# Side-chain swaps in a minibinder against the rice DNA ligase 4 BRCT domain

The chemical problem at this site is a mixed surface, with hydrophobic side chains lying close to both acids and bases. Covering such a surface displaces water, which is welcome over nonpolar groups but costly over charged ones. The target is the BRCT domain of putative DNA ligase 4 from Oryza sativa subsp. japonica, and the binder is a 66-residue minibinder that meets it mainly through helices 2 and 3.

Target sequence: ERFCFFQGCCVYFYHAPLVNADYNVISDLALKRVKQDLTMHGGQVCSILAPATHLIIVSVLQAYNFDMLYKSLPPAERRYLHDKRLQVVSNKWLEDSVEKQTRLPETTYSL

Starting binder: SLEELMKKVEKKFSPRQKVVYRKYVAILRRVIESSRKSGGKNKMSSSDELYLFYDIVYVVAQVPSN

Computed backbone of the complex, before any changes:
């Protein structure tokens, strides 16, 4: 259980595009790492939003454009962005949780 | 320092890998500088910078060396 501290987490990752292309290149590398860290500790990567417990925003600036996220989803999936159970957090939540070897509270990482 | 590590790691790559490595490192340097200029809220930590560097190393190591 300690090694699987992401057990029960199904995470949809959104790579938030930024105007500065350099940030996007670097964020893409981080995306690969955070997905690996998630699965190594018992979490699952979700390819669609419906089953997701978490939406992780992957961005060097810890920011995103909601309209762009909304439009990136198939129409049938868009309603799940309003599900109050869905936790929308920055990738720092996952990174810091791995560093501390425990699932940290999502509230301080909420976007 | 990260700059010292970058120099040491570069020496371990083949000529083909060095081309790719230098491109990514140049991008990372620009990102780090931009982060420092944008203010403390969005500033990357030294740990963040190091992890991103190791992500670069991992990707470059996948480039065929010959």
């Amino acid at each position: 259980e300690r090694f699987c501290f992401f057990q029960g987490c199904c995470v949809y990752f959104y790579h938030a595009p930024l105007v500065n292309a350099d940030y996007n290149v670097i964020s893409d590398l981080a995306l690969k790492r955070v997905k690996q860290d998630l699965t190594m500790h018992g979490g699952q990567v979700c390819s669609i939003l419906a089953p997701a417990t978490h939406l992780i925003i992957v961005s060097v600036l810890q920011a995103y454009n909601f309209d762009m996220l909304y439009k990136s989803l198939p129409p049938a999936e868009r309603r799940y962005l309003h599900d109050k159970r869905l936790q929308v957090v920055s990738n720092k939540w996952l990174e810091d949780s791995v560093e501390k070897q425990t699932r940290l509270p999502e509230t301080t990482y909420s976007l | 320092s990260l700059e010292e590590l970058m120099k040491k790691v570069e020496k371990k790559f083949s000529p083909r890998q060095k081309v790719v490595y230098r491109k990514y490192v140049a991008i990372l340097r620009r990102v780090i500088e931009s982060s420092r200029k944008s203010g403390g809220k969005n500033k990357m930590s030294s740990s963040d910078e190091l992890y991103l560097f190791y992500d670069i190393v991992y990707v470059v190591a996948q480039v065929p060396s010959n």

All structures and binding effects here are inferred by computation, not observed in experiments. Each variant is made from the baseline, meaning the best design so far, and compared with it. Swaps are always in the binder.

Variant 1. S34→F, in helix 2, gives a predicted interface that is likely worse than the baseline's. The serine rests against target Y23, and with phenylalanine there the binder cannot be placed reliably. The large ring may fit poorly beside the tyrosine, but there are no dependable new contacts to check that against. Serine stays.

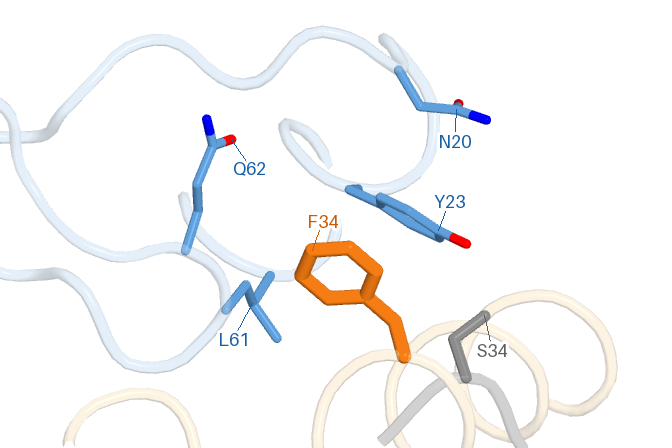
S34→F near target N20, Y23, L61 and Q62, with the old side chain in gray, the new one in orange and target residues in blue. Here and below, any dashes link polar atoms that lie close in one sampled model; only those that persist from model to model count as bonds in the text.

Variant 2. V31→N, also in helix 2, is a predicted loss for binding. Valine sits against target D22, Y23 and I26, whereas the asparagine variant has no trustworthy bound structure. A polar amide is probably a poor substitute in this partly hydrophobic spot, where it would have to shed water. The baseline is unchanged.

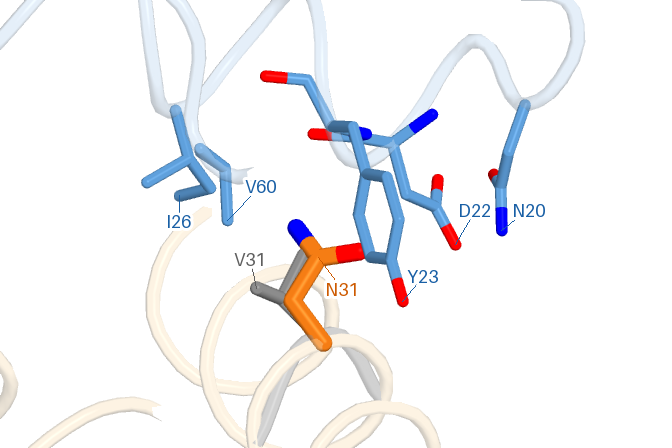
V31→N laid onto the earlier design's pose, with target N20, D22, Y23, I26 and V60.

Variant 3. Carrying Y58→F in helix 3, the binder is predicted to be stronger than the baseline. The tyrosine has no lasting contact with the target, but phenylalanine lies against target R33 and Q36. Removing the hydroxyl plausibly lets the ring settle on the carbon stretches of those polar side chains. Binder Y51 also gains contact with target E95 and hydrogen bonds to target D96 and E99, so part of the benefit may be indirect. This becomes the baseline.

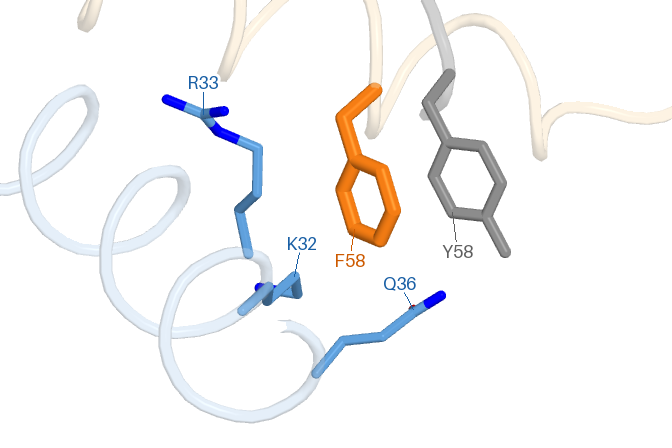
Y58→F with target K32, R33 and Q36.

Variant 4. With D48→W in helix 3, the variant is expected to bind far less strongly than the baseline. The aspartate forms a salt bridge with target K92, and no convincing complex emerges with tryptophan. Losing the charge and adding a bulky ring could each be responsible, and this swap cannot separate them. Aspartate is kept.

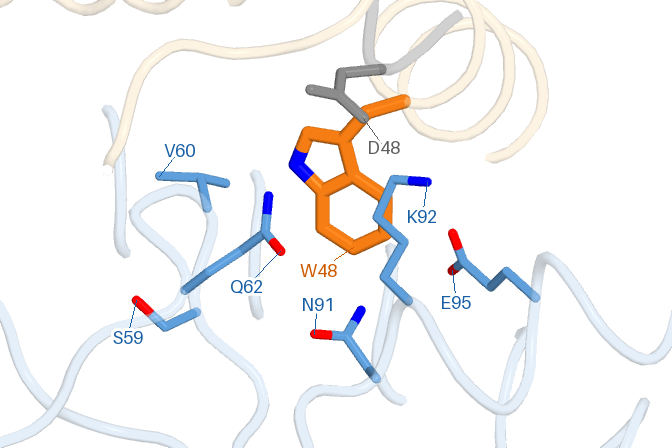
D48→W with target S59, V60, Q62, N91, K92 and E95.

Variant 5. Modeling suggests that with L28→I in helix 2, the binder loses a great deal of affinity. The leucine only grazes target I26, yet the isoleucine variant has no well-defined binding mode. So light a contact does not explain the result. Isoleucine branches next to the backbone and might disturb the binder's own helix packing. The swap is dropped.

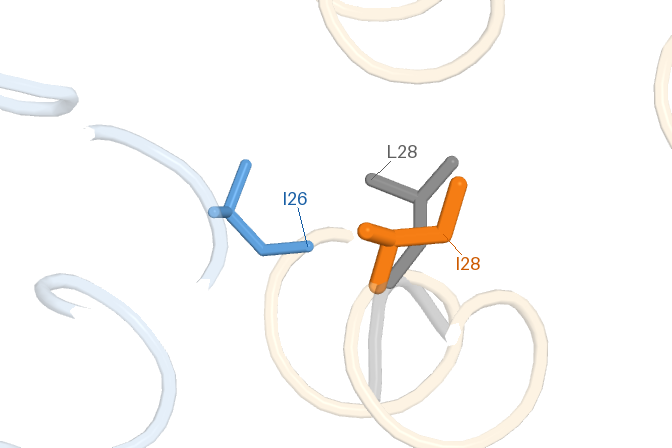
L28→I superimposed on the earlier design's pose, beside target I26.

Variant 6. Y51→E, in helix 3, seems unfavorable to binding in the model. Tyrosine touches target E95 and hydrogen bonds to target D96 and E99. Glutamate gives up those bonds for a salt bridge to target R33, while lying against the like-charged E95. The new ion pair apparently does not pay for bringing an acid to an acidic patch, and the baseline holds.

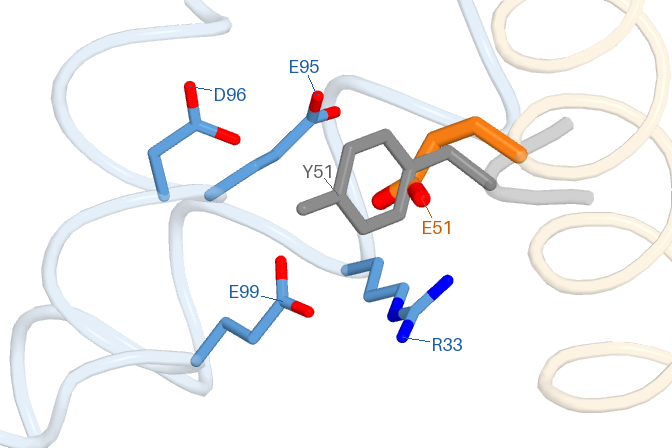
Y51→E with target R33, E95, D96 and E99.

Variant 7. Y24→F in helix 2 and L52→I in helix 3 together give a computed interface likely poorer than the baseline's. The tyrosine spans target V25 and L29, while phenylalanine reaches only V25. Binder position 52 touches target I26 either way. Elsewhere, binder Y51 loses its hydrogen bond to target D96, and binder D55 no longer touches target A30 or lies near target E95. Reduced packing is a reasonable explanation, but neither swap can be blamed alone, and neither is kept.

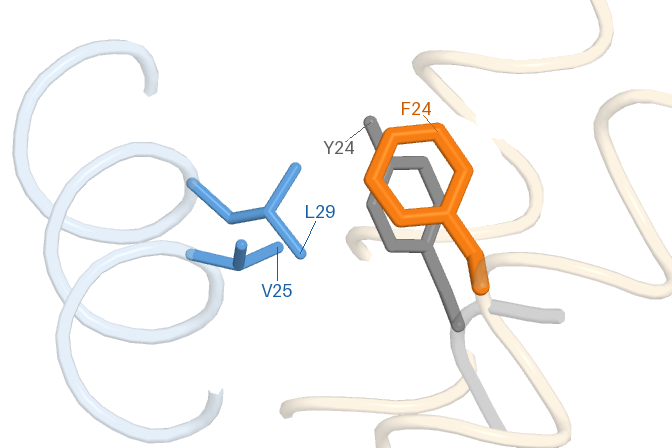
Y24→F with target V25 and L29.

Variant 8. Y24→I with L52→I is a large predicted loss for binding. The original residues cover target V25, L29 and I26, and this variant finds no reliable placement. Since it differs from variant 7 only at binder position 24, the comparison suggests that an aromatic ring serves better there than a shorter, branched chain, at least alongside I52. Both swaps are discarded.

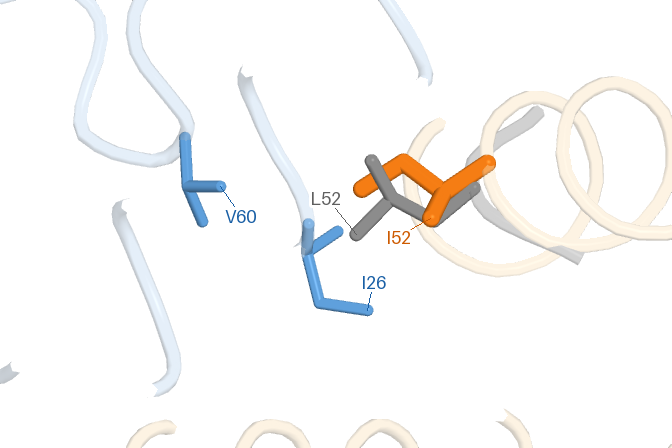
L52→I laid onto the earlier design's pose, with target I26 and V60.

Variant 9. Carrying F58→I, the binder is probably weaker than the baseline, according to the model. Phenylalanine's contacts with target R33 and Q36 disappear, and isoleucine makes no stable ones of its own. Binder D55 gains packing against target R33, but binder Y51 loses its contacts with target E95, D96 and E99. This undoes the gains of variant 3 and suggests that the ring's shape and reach matter beyond simple hydrophobicity. Phenylalanine stays.

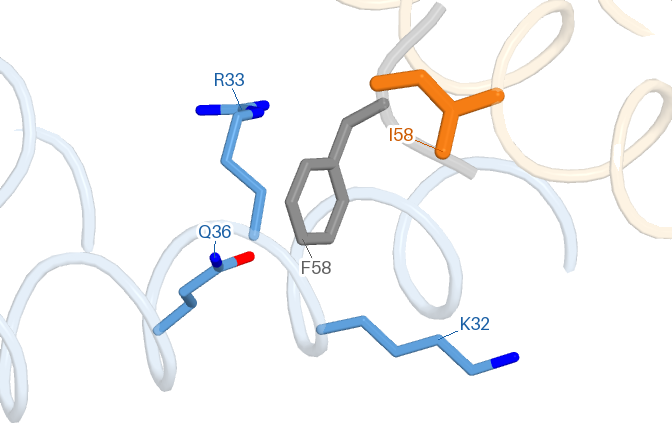
F58→I with target K32, R33 and Q36.

Variant 10. With S34→H in helix 2 and Y54→E in helix 3, the variant is predicted to bind far more strongly than the baseline. Histidine keeps the serine's contact with target Y23 and adds a hydrogen bond to it, which the phenylalanine side chain of variant 1 cannot offer. Glutamate turns a glancing contact with target R33 into a salt bridge. Binder Y51 loses its hydrogen bond to target D96. Both new interactions make chemical sense, though their shares of the gain are unknown. The pair enters the baseline.

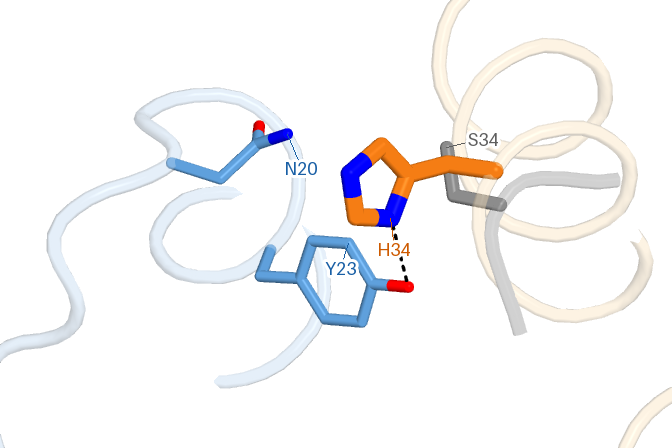
S34→H with target N20 and Y23.

Variant 11. Modeling suggests that I56→P, in helix 3, costs the binder much of its affinity. Isoleucine leans on target L29, and the proline variant yields no credible complex. Proline lacks the backbone NH needed for helical hydrogen bonding, so it probably distorts a helix that carries much of the interface. The swap is not kept.

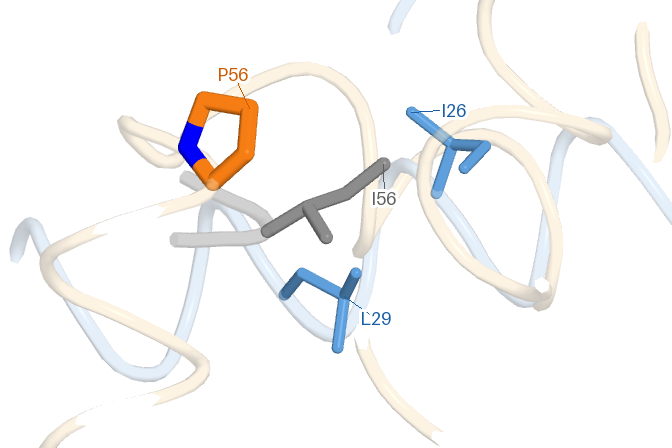
I56→P overlaid on the earlier design's pose, with target I26 and L29.

Variant 12. Y24→V and S35→M, both in helix 2, seem strongly unfavorable to modelled binding. In the baseline, the tyrosine covers target V25 and L29, and the serine is linked to target Y23 by a backbone hydrogen bond. The variant's position on the target is uncertain. Valine may be too short, in line with variant 8, but methionine's added bulk could also contribute. Neither goes forward.

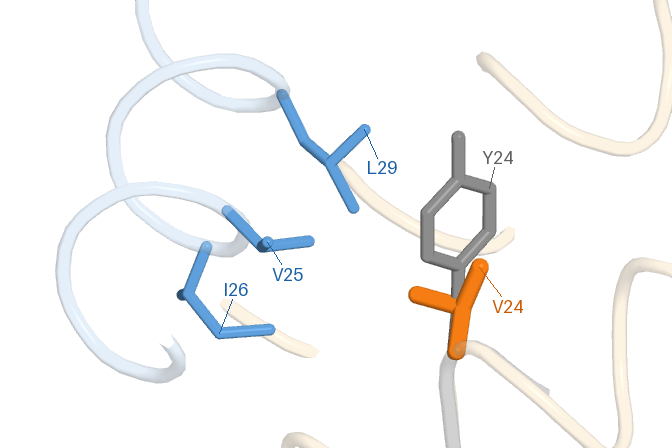
Y24→V laid onto the earlier design's pose, with target V25, I26 and L29.

Variant 13. The predicted interface for H34→L is likely far worse than the baseline's. Leucine still touches target Y23 but cannot make the histidine's hydrogen bond. Also lost are the backbone hydrogen bond between binder S35 and target Y23 and the contact of binder I56 with target L29. Taken with variant 1, this suggests that the position needs a polar partner for the tyrosine. Histidine remains.

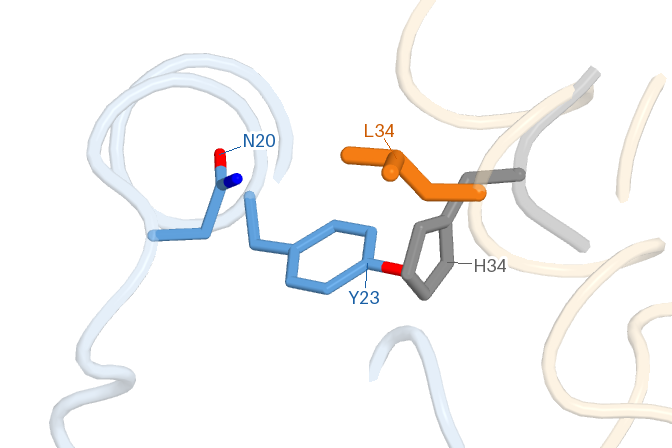
H34→L with target N20 and Y23.

Variant 14. F58→Q is computed to be a large loss for binding. Glutamine touches target R33 and hydrogen bonds to it, but lacks the ring's contact with target Q36. Binder D55 also comes away from target L29, A30 and E95. One exposed hydrogen bond appears to be a poor trade for a flat nonpolar face, and phenylalanine is retained.

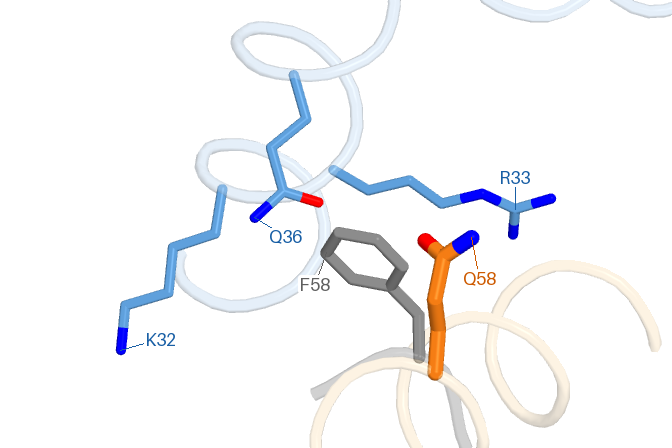
F58→Q with target K32, R33 and Q36.

Variant 15. Carrying Y51→R, the binder is expected to be stronger than the baseline. At this stage the tyrosine rests on target R33 and E95 without hydrogen bonding to the target. Arginine keeps the E95 contact and forms salt bridges with target E95, D96 and E99. A long, positive side chain suits this acidic cluster, and the opposite result with glutamate in variant 6 supports charge as the reason. The swap joins the baseline.

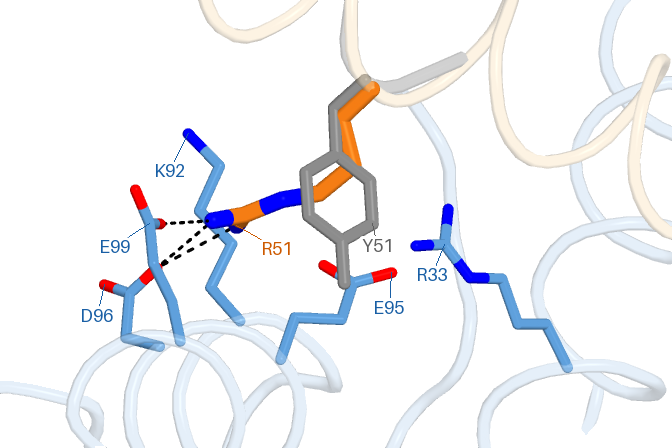
Y51→R with target R33, K92, E95, D96 and E99.

Variant 16. With Y24→L and E54→H, the variant is predicted to bind far less strongly than the baseline. Leucine keeps the tyrosine's contact with target L29 but misses target V25. Histidine replaces the salt bridge to target R33 with a backbone hydrogen bond. Binder L28 gains contact with target I26, while binder D55 and V59 lose target A30 and K32, respectively. Either the reduced coverage or the missing charge could dominate, and both swaps are dropped.

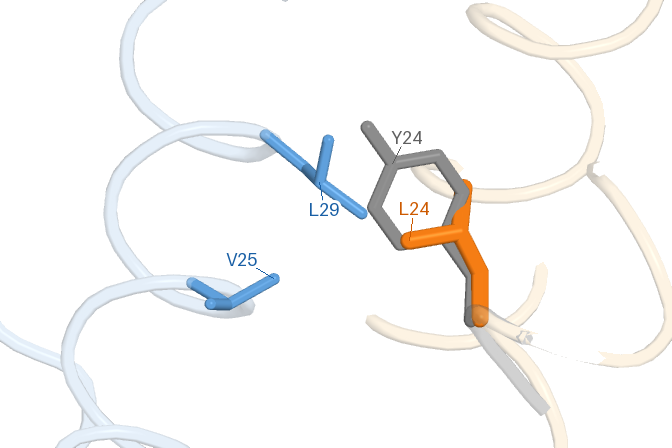
Y24→L with target V25 and L29.

Variant 17. Modeling suggests a large drop in affinity upon D55→I in helix 3. Isoleucine preserves the aspartate's packing against target L29 and A30 and removes a like charge near target E95, but gives up the salt bridge to target R33. Binder E54 also loses its bridge to R33, binder R51 its bridge to target E99, and binder I56 its contact with target L29. A new hydrogen bond from binder Q62 to target Q36 does not compensate. The aspartate, which stays, seems to support a wider network of ion pairs.

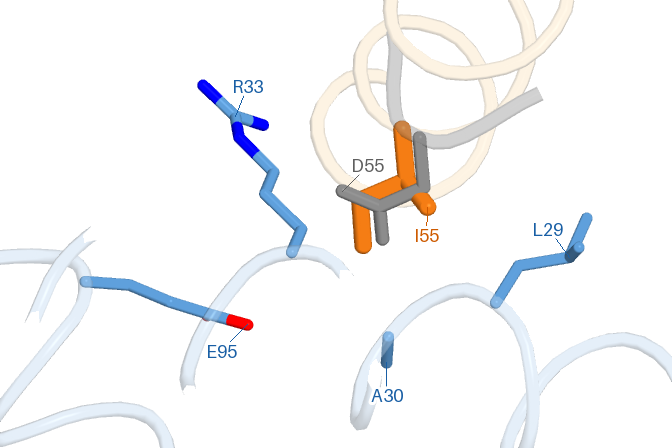
D55→I with target L29, A30, R33 and E95.

The best design overall is variant 15, which carries S34→H, Y51→R, Y54→E and Y58→F and is predicted to bind far better than the start. Its interface is modelled with confidence.

Final binder: SLEELMKKVEKKFSPRQKVVYRKYVAILRRVIEHSRKSGGKNKMSSSDELRLFEDIVFVVAQVPSN

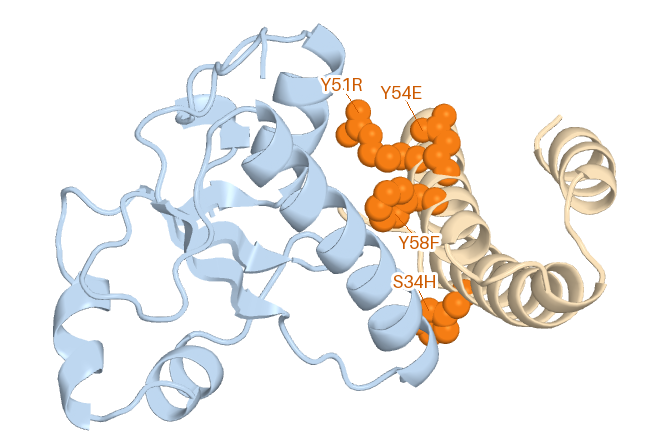
The whole final complex, with the target in pale blue, the binder in pale orange and side chains that differ from the start as orange spheres.

On binder helix 2, the predictions favor hydrophobic coverage with polar partners alongside. Binder Y24 spans target V25 and L29, and every variant replacing it fares worse, although each includes a second swap. Binder position 31 prefers valine to asparagine, and position 34 is best served by histidine hydrogen bonding to target Y23. Binder I27 adds packing and binder R30 pairs with target D22, though neither is varied here.

On helix 3, the predictions favor matched charges: an acid at binder position 48 for target K92, acids at 54 and 55 for target R33, and arginine at 51 for target E95, D96 and E99. Binder L52, I56 and V59 supply nonpolar contact, and position 58 prefers phenylalanine to tyrosine, isoleucine or glutamine for lying across target K32, R33 and Q36.

By the same predictions, the things to avoid in the binder are an acid at 51, purely hydrophobic side chains at 34, hydrophobic replacements for the salt-bridging aspartates, and proline within helix 3. Even a conservative-looking swap such as L28→I can be costly at a position that hardly meets the target.